Interface edits in an antibody Fv against a Eucalyptus KH type-2 domain-containing protein

The target is a KH type-2 domain-containing protein from Eucalyptus, possibly a single domain of it: MARKVVIDLMTEDNTRKAKARTIATSAATDVISTRYVGERGTMLEVIAERIEADTVVGKIRKEAKLRDAKLISVGDQN

The starting Fv, with heavy (HC) and light (LC) chains each numbered sequentially, is: VH: EVQLVQSGAEVKKPGESLKISCKGSGYDFTYSFIGWVRQMPGKGLEWMGIIFYFYLNTRYSPSFQGQVTISADKSITTAYLQWSSLKASDTAMYYCARGVLLEGGLKFFLWGQGTLVTVSS VL: DIVMTQTPLSSPVTLGQPASISCRSSQSLSEYGGNYDLSWLQQRPGQPPRLLIYEASKRASGVPDRFSGSGAGTDFTLKISRVEAEDVGVYYCMQTVYVIPTFGGGTKVEIK

Modelled complex:
């Protein structure tokens, strides 16, 4: 069963958003898709078979230098 | 100049191993994806899998999972596609492509010239 | 997987006349901001694939303006306004919604 993780990147900066999406897309072996969601385009949706949400957020904070990025939700994708 | 250069054509027998390469140059590949695409004779294109240089992690298309190994060497900006035991049905042209994630998703602007692999008794 | 269906399979065209290629996906290819994760590739005989169109409608660098892409959701079209001899080849649509893309079956454009 696929998992759905939503992370608020807390930025509208397109360069940092692109880097965060790249990191998230490759952060787990089972990532199926990533895309931006939400009204301002600051939410990153990650769909994966197996994912450690805290690890992905940590990599985004560290590697994309988005210290305010935060986990919004984790759930099953149906 | 940015380019992907693939290793040369191969003629092999069933059961032999093979590792072909895709060397990138002229750009920073740190956040690049490298994908491998198969084109069987007279057929269309099919994605085999993809590797992200930064973490060296891979994803495979389901029909290729367990059939090939995708890997890379960051120090020489080279990705690899490898078979432990070739079959005649592996006869095909193999392309690599560089992908980057932009605002509008993953894009494959840059393609290698192809490596022809012929497997016959 | 997202299934990509192209029509026609073959498009013989008189030089200087338009060509139109259709691509339909099994799922919406929508992205934030009204964009779509749909690319068109050209493969000339004996050559590697070449990106023509990305995000459904944006031409890649060096692609002539006779190539245009349109569509939304699950239905996309590639048009060549005036086919030239160098346009002979096979055209593929490709979704990049998933980390592993998928291709359409291809459409052969040829001069009749």
């Amino acid at each position: 069963m696929a998992r759905k993780v939503v992370i608020d990147l807390m930025t509208e900066d397109n360069t940092r958003k692109a880097k965060a999406r790249t990191i998230a897309t490759s952060a787990a072996t089972d990532v199926i898709s990533t895309r931006y969601v939400g009204e301002r385009g600051t939410m990153l949706e990650v769909i994966a078979e197996r994912i450690e949400a805290d690890t992905v957020v940590g990599k985004i904070r560290k590697e994309a230098k988005l210290r305010d990025a935060k986990l919004i939700s984790v759930g099953d994708q149906n | 100049e940015v380019q992907l250069v693939q290793s040369g054509a191969e003629v092999k027998k069933p059961g032999e191993s093979l590792k072909i390469s895709c060397k990138g140059s002229g750009y920073d590949f740190t956040y690049s994806f490298i994908g491998w695409v198969r084109q069987m004779p007279g057929k269309g294109l099919e994605w085999m899998g993809i590797i992200f240089y930064f973490y060296l992690n891979t994803r495979y298309s389901p029909s290729f999972q367990g059939q090939v190994t995708i890997s890379a060497d960051k120090s020489i900006t080279t990705a690899y596609l490898q078979w432990s035991s070739l079959k005649a049905s592996d006869t095909a042209m193999y392309y690599c492509a560089r992908g980057v994630l932009l605002e509008g998703g993953l894009k494959f602007f840059l393609w290698g010239q192809g490596t022809l692999v012929t497997v016959s008794s | 997987d997202i299934v990509m269906t192209q029509t026609p399979l073959s498009s013989p065209v008189t030089l200087g006349q338009p060509a139109s290629i259709s691509c339909r996906s099994s799922q919406s290819l929508s992205e934030y901001g009204g964009n779509y994760d749909l690319s068109w590739l050209q493969q000339r005989p004996g050559q590697p694939p070449r990106l023509l169109i990305y995000e459904a409608s944006k031409r890649a660098s060096g692609v002539p303006d006779r190539f245009s892409g349109s569509g939304a959701g699950t239905d996309f079209t590639l048009k060549i306004s005036r086919v030239e001899a160098e346009d002979v080849g096979v055209y593929y649509c490709m979704q990049t919604v998933y980390v592993i893309p998928t291709f359409g079956g291809g459409t052969k454009v040829e001069i009749k």

All structures and binding effects described here are computed predictions, not measurements.

1. HC R59T is predicted to leave binding about the same. In CDR-H2, HC Arg59 lies along target Thr29, Asp30 and Val31 and hydrogen bonds to the backbone of Thr29 and Val31. The shorter threonine reaches only Asp30, so those bonds appear to add little net benefit. The parent sequence, meaning the best design so far, keeps arginine.

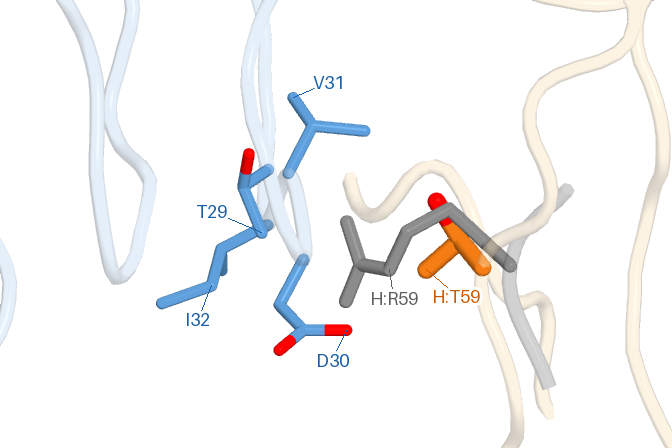
HC R59T is shown with the old side chain in gray, the new one in orange, and target Thr29 through Ile32 in blue. Throughout, dashed lines are the polar contacts of just the one model drawn; the discussion ignores those that don't recur across predictions.

2. HC G105R is predicted to diminish binding sharply. HC Gly105, in CDR-H3, only grazes target Arg21, and the mutant cannot be placed reliably, so contacts do not explain the loss. Glycine may be needed for a tight space or a backbone turn that other residues adopt poorly. The edit is dropped.

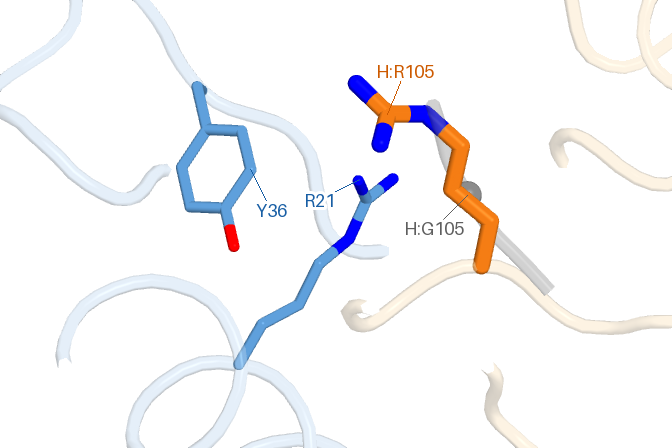
HC G105R is shown with target Arg21 and Tyr36.

3. The edit HC N57D is predicted to be damaging. HC Asn57, in CDR-H2, hydrogen bonds to the backbone of target Ser26. Aspartate has a similar shape but cannot donate a hydrogen bond to a backbone carbonyl. This explanation is tentative because the mutant's modelled position is uncertain. Asparagine stays.

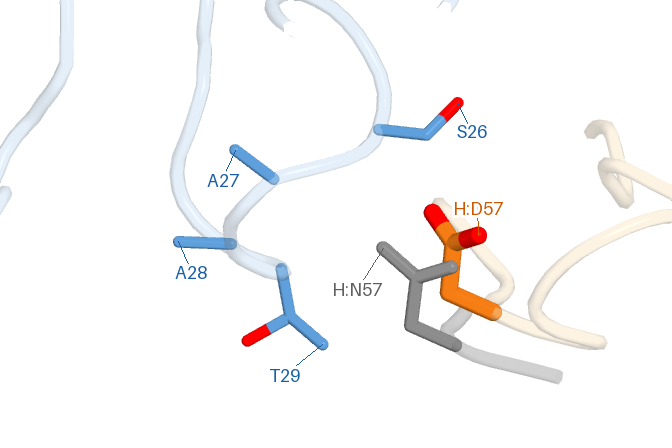
HC N57D is shown beside target Ser26 through Thr29.

4. HC F54R is predicted to be tolerated, without a gain. In CDR-H2, HC Phe54 rests against target Glu63, and arginine turns this contact into a salt bridge. HC Tyr55 also gains a hydrogen bond to target Glu63 and contact with Ala27, while HC Arg59 loses its bond to target Thr29. The cost of stripping water from the charges may offset their attraction. The parent sequence is unchanged.

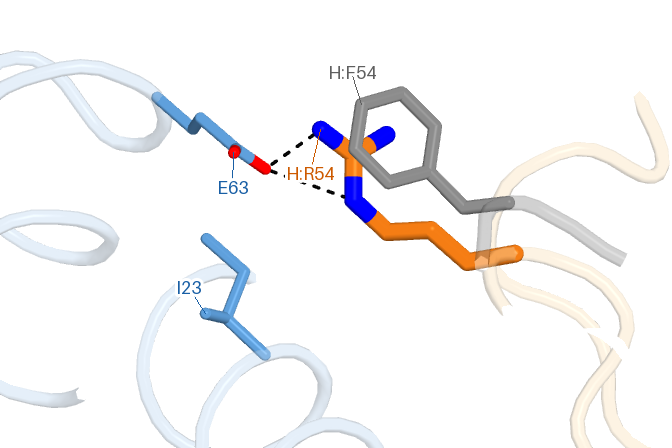
HC F54R is shown with target Ile23 and Glu63.

5. HC G105A is predicted to be severely damaging and is discarded. Glycine's glancing contact with target Arg21 again gives way to a mutant with no dependable placement. Since even a methyl group is so costly, the earlier arginine result probably reflects the loss of glycine more than the added charge.

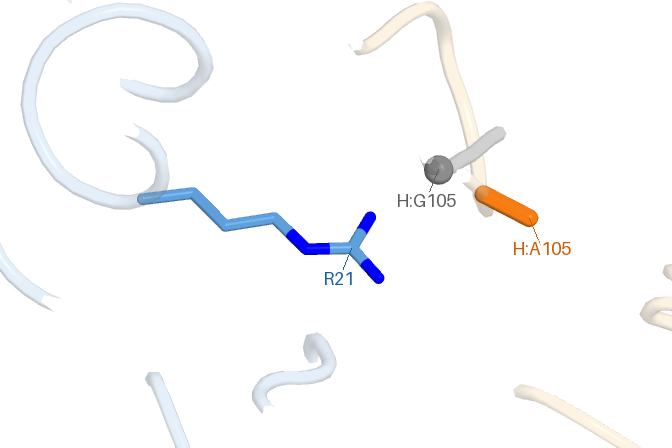
HC G105A is shown next to target Arg21.

6. HC L101F is predicted to boost binding greatly. In CDR-H3, HC Leu101 sits against Arg21, Thr22 and Thr25 of a target helix. Phenylalanine keeps these contacts and extends to Ala18, suggesting that its broad ring covers the helix face more fully. The backbone hydrogen bond to target Arg21 shifts from HC Glu103 to HC Gly104, HC Glu103 meets target Asn14, and LC Tyr32 bonds to the backbone of target Glu39. This mutant becomes the parent sequence.

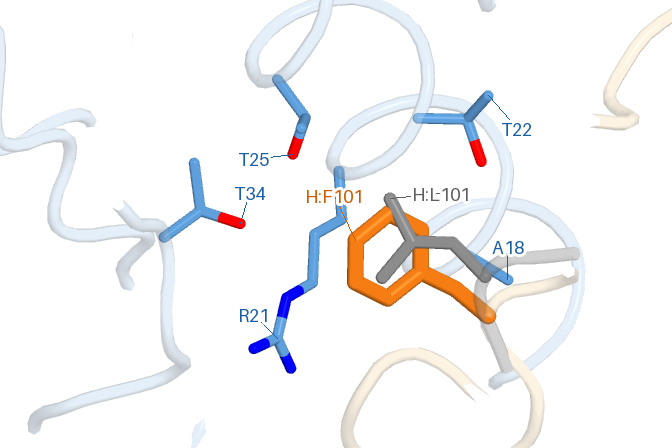
HC L101F is shown among target Ala18, Arg21, Thr22 and Thr25.

7. The edit HC F54L is predicted to be advantageous. Where phenylalanine leans on target Glu63, the branched leucine settles against Thr22, Ile23 and Ser26 on the helix. HC Tyr55 gains a hydrogen bond to target Glu63, and HC Arg59 loses its bond to target Thr29. Both shifts also accompany the neutral HC F54R, so leucine's fit is the likelier source of the gain. The edit is carried forward.

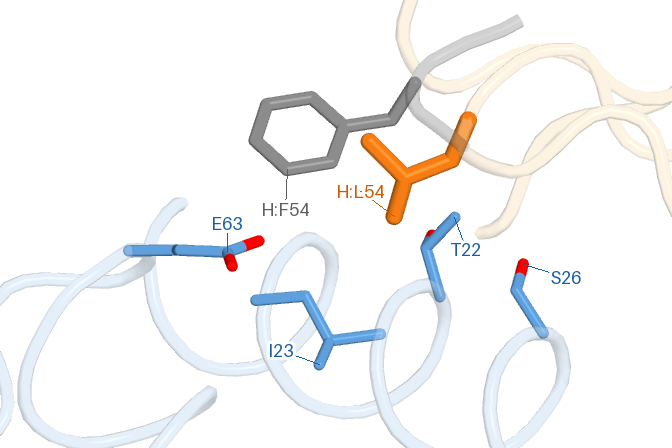
HC F54L is shown with target Thr22, Ile23, Ser26 and Glu63.

8. With HC E103A, predicted binding is essentially unchanged. Glutamate and alanine at this CDR-H3 position both touch target Asn14, which suggests that the carboxylate is dispensable. The parent sequence stays as it is.

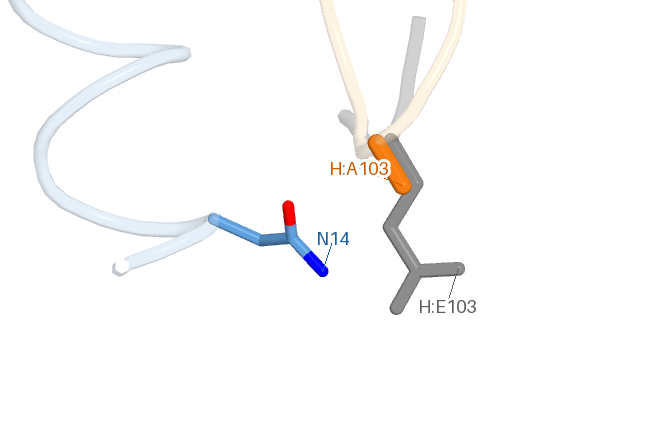
HC E103A is shown beside target Asn14.

9. HC L54V/G104P is predicted to diminish binding. Valine, shorter than leucine, loses target Ile23 and only brushes Thr22 and Ser26, while HC Phe33 also loses contact with target Thr22. HC Pro104 preserves glycine's backbone hydrogen bond to target Arg21 but may constrain CDR-H3. Either edit could be responsible, and neither is kept.

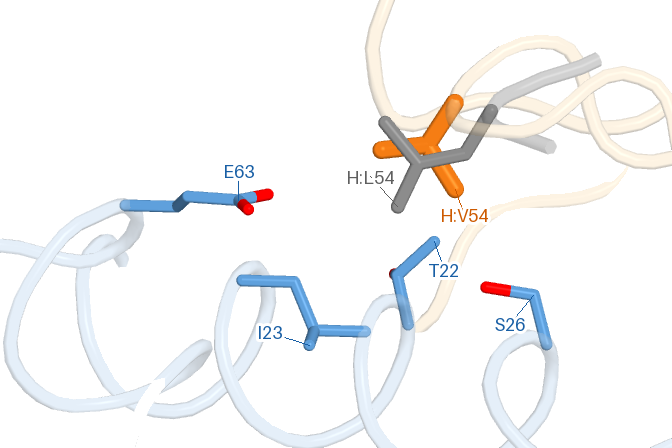
HC L54V is shown with target Thr22, Ile23, Ser26 and Glu63.

10. LC Y32M is predicted to be damaging. In CDR-L1, LC Tyr32 lies against target Tyr36, Arg40 and Gly41, whereas methionine reaches only Tyr36 and Gly41. A flat aromatic ring probably covers this strand and its adjoining loop better than a narrow, flexible chain. Tyrosine is retained.

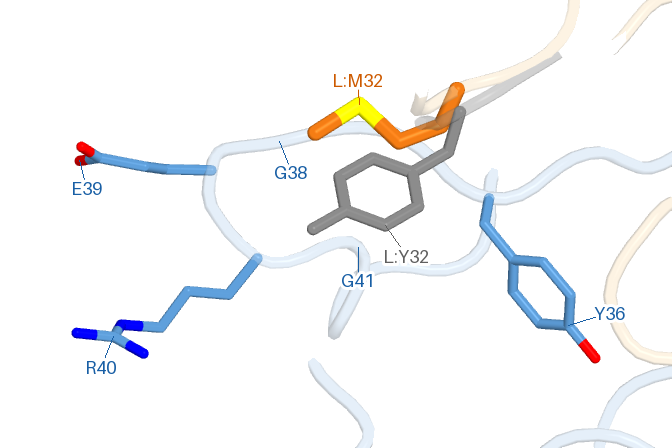
LC Y32M is shown near target Tyr36, Arg40 and Gly41.

11. Binding is predicted to diminish with HC F52H. In CDR-H2, HC Phe52 contacts target Thr25, Ser26 and Val31. Histidine instead touches Thr22 and Ser26, and HC Phe101 loses target Ala18. The smaller, more polar ring seems less suited to the methyl-bearing surface where the helix meets a loop. The edit is set aside.

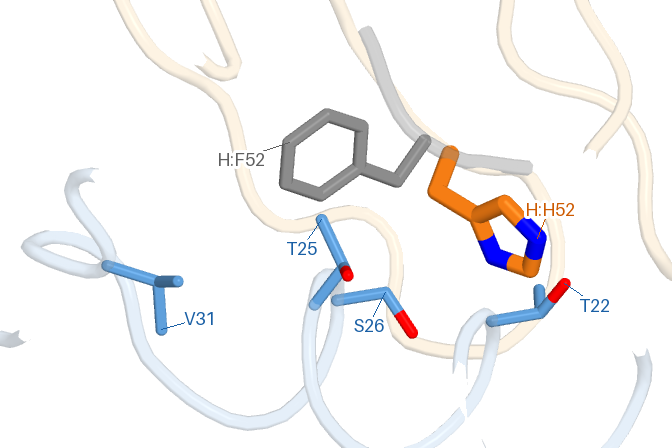
HC F52H is shown with target Thr22, Thr25, Ser26 and Val31.

12. HC E103A/L106T is predicted to boost binding. The contacts do not explain why: HC Ala103 touches target Asn14 as glutamate does, and neither leucine nor threonine at HC position 106 steadily contacts the target. HC Phe33 even loses target Thr22 and Thr25, and HC Phe101 loses target Ala18. Because E103A alone is neutral in the same background, L106T appears to matter, by itself or with alanine, perhaps through the shape of CDR-H3. Both edits enter the parent sequence.

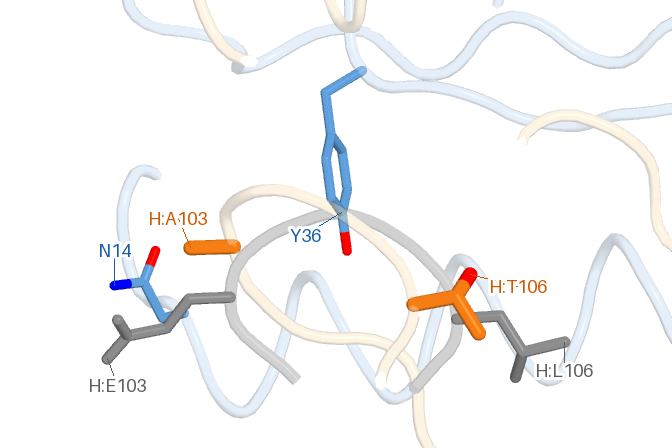
HC E103A/L106T is shown with target Asn14 and Tyr36.

13. The mutant LC E31N/Y98Q is predicted to have diminished binding. LC Glu31, in CDR-L1, forms a salt bridge with target Arg21, rests on Arg35 and hydrogen bonds to the backbone of Tyr36. The shorter asparagine scarcely reaches them. In CDR-L3, glutamine largely gives up the contact of LC Tyr98 with target Ile32. New contacts, from HC Gly105 to target Arg21 and LC Val99 to target Thr25, apparently do not compensate. The edits' effects cannot be separated, and both are dropped.

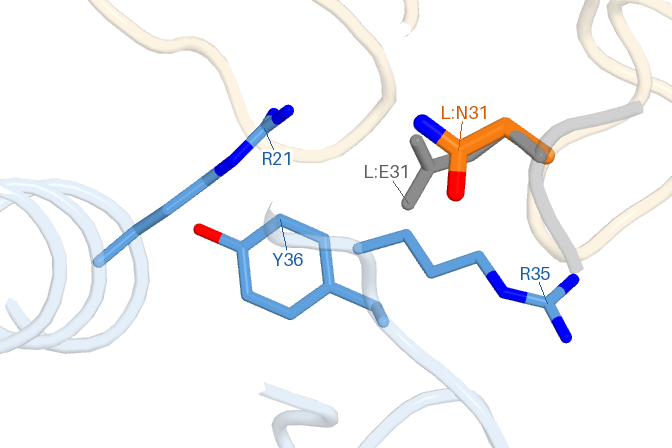
LC E31N is shown with target Arg21, Arg35 and Tyr36.

14. LC E31Q is predicted to be tolerated. Glutamine loses the salt bridge to target Arg21 but, being as long as glutamate, keeps the Arg35 contact and the bond to the Tyr36 backbone. Reach may therefore matter more than charge, although gains elsewhere, including a backbone hydrogen bond from HC Gly105 to target Arg21, could mask a loss. The parent sequence keeps glutamate.

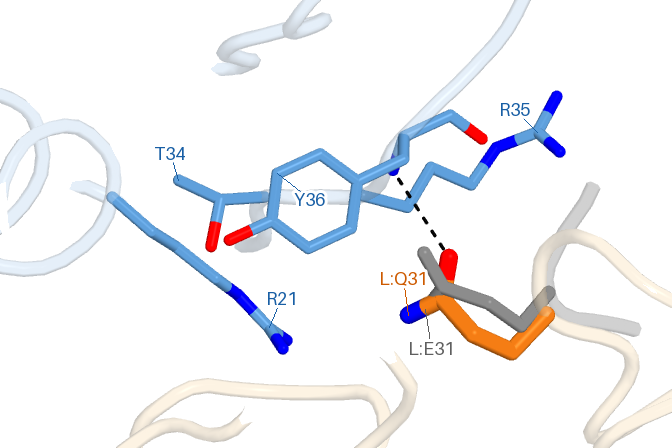
LC E31Q is shown beside target Arg21, Arg35 and Tyr36.

15. LC E31Q/V97L has no clear effect on predicted binding. Glutamine again holds the target strand without the salt bridge. In CDR-L3, LC Val97 only skims target Ser33 and Thr34, while the longer leucine reaches Arg35. The backbones of HC Leu102 and Gly105 also bond to target Arg21. Since LC E31Q alone fares similarly, leucine's added contact seems to be worth little. Neither edit is adopted.

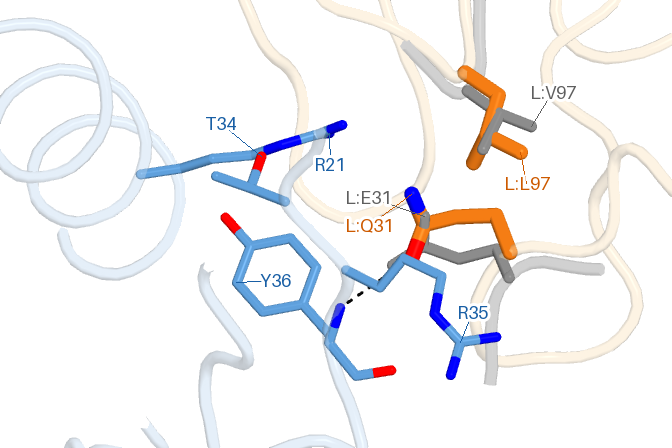
LC E31Q/V97L is shown with target Arg21, Thr34, Arg35 and Tyr36.

16. HC F52Q is predicted to be damaging. Glutamine keeps phenylalanine's contacts with target Thr25 and Ser26 and adds hydrogen bonds to both. Among other shifts, HC Ala103 gains target Lys17 and Arg21, HC Leu54 trades target Thr22 for Ser26, and HC Asn57 loses its bond to the target Ser26 backbone. Together with the histidine result, this suggests that polar interactions here do not repay the loss of a nonpolar ring. Phenylalanine stays.

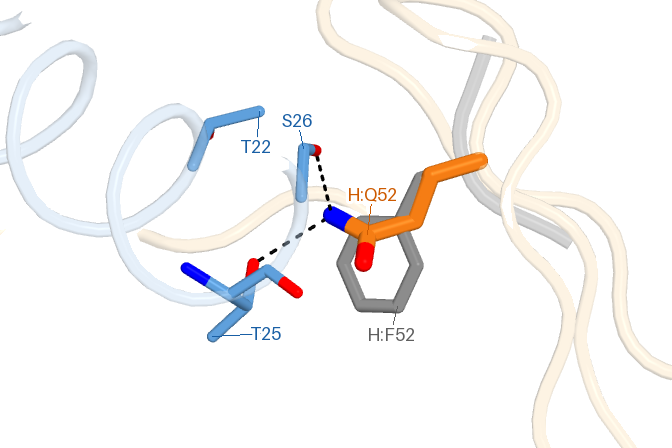
HC F52Q is shown with target Thr22, Thr25 and Ser26.

The best design overall is mutant 12, which carries HC F54L/L101F/E103A/L106T and an unchanged LC. It is predicted to bind far better than the starting Fv, and its interface is modelled with confidence.

Its sequence is: VH: EVQLVQSGAEVKKPGESLKISCKGSGYDFTYSFIGWVRQMPGKGLEWMGIIFYLYLNTRYSPSFQGQVTISADKSITTAYLQWSSLKASDTAMYYCARGVFLAGGTKFFLWGQGTLVTVSS VL: DIVMTQTPLSSPVTLGQPASISCRSSQSLSEYGGNYDLSWLQQRPGQPPRLLIYEASKRASGVPDRFSGSGAGTDFTLKISRVEAEDVGVYYCMQTVYVIPTFGGGTKVEIK

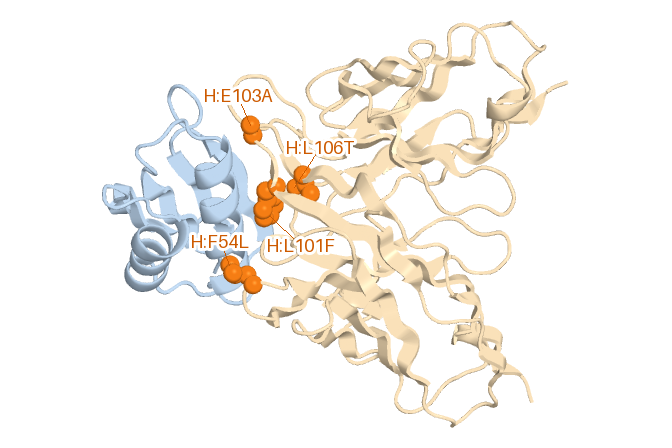
The whole final complex is shown with the target in pale blue, the Fv in pale orange, and side chains that differ from the start as orange spheres.

Against this target, the predictions favor well-fitted nonpolar side chains along the helix face from Ala18 to Ser26. Phenylalanine at HC 101 gives the largest predicted gain, supported by leucine at HC 54 and phenylalanine at HC 52. Nearby, they favor asparagine at HC 57 to bond with the target backbone and, in CDR-H3, glycine at 105 and the pairing of Ala103 with Thr106.

Along the target strand from Ile32 to Tyr36, the predictions favor tyrosine at LC 32 and a side chain with the reach of glutamate or glutamine at LC 31. HC Tyr31 and Tyr55 and LC Tyr98 and Val99 also form part of the modelled interface, although no mutant isolates their contributions.

The edits to avoid, by these predictions, are replacements of HC Gly105, polar residues at HC 52, aspartate at HC 57, methionine at LC 32, and the pairs HC L54V/G104P and LC E31N/Y98Q. Adding a salt bridge to target Glu63 or removing the one to target Arg21 changes predicted binding little, so close fit appears to count for more than charge pairing.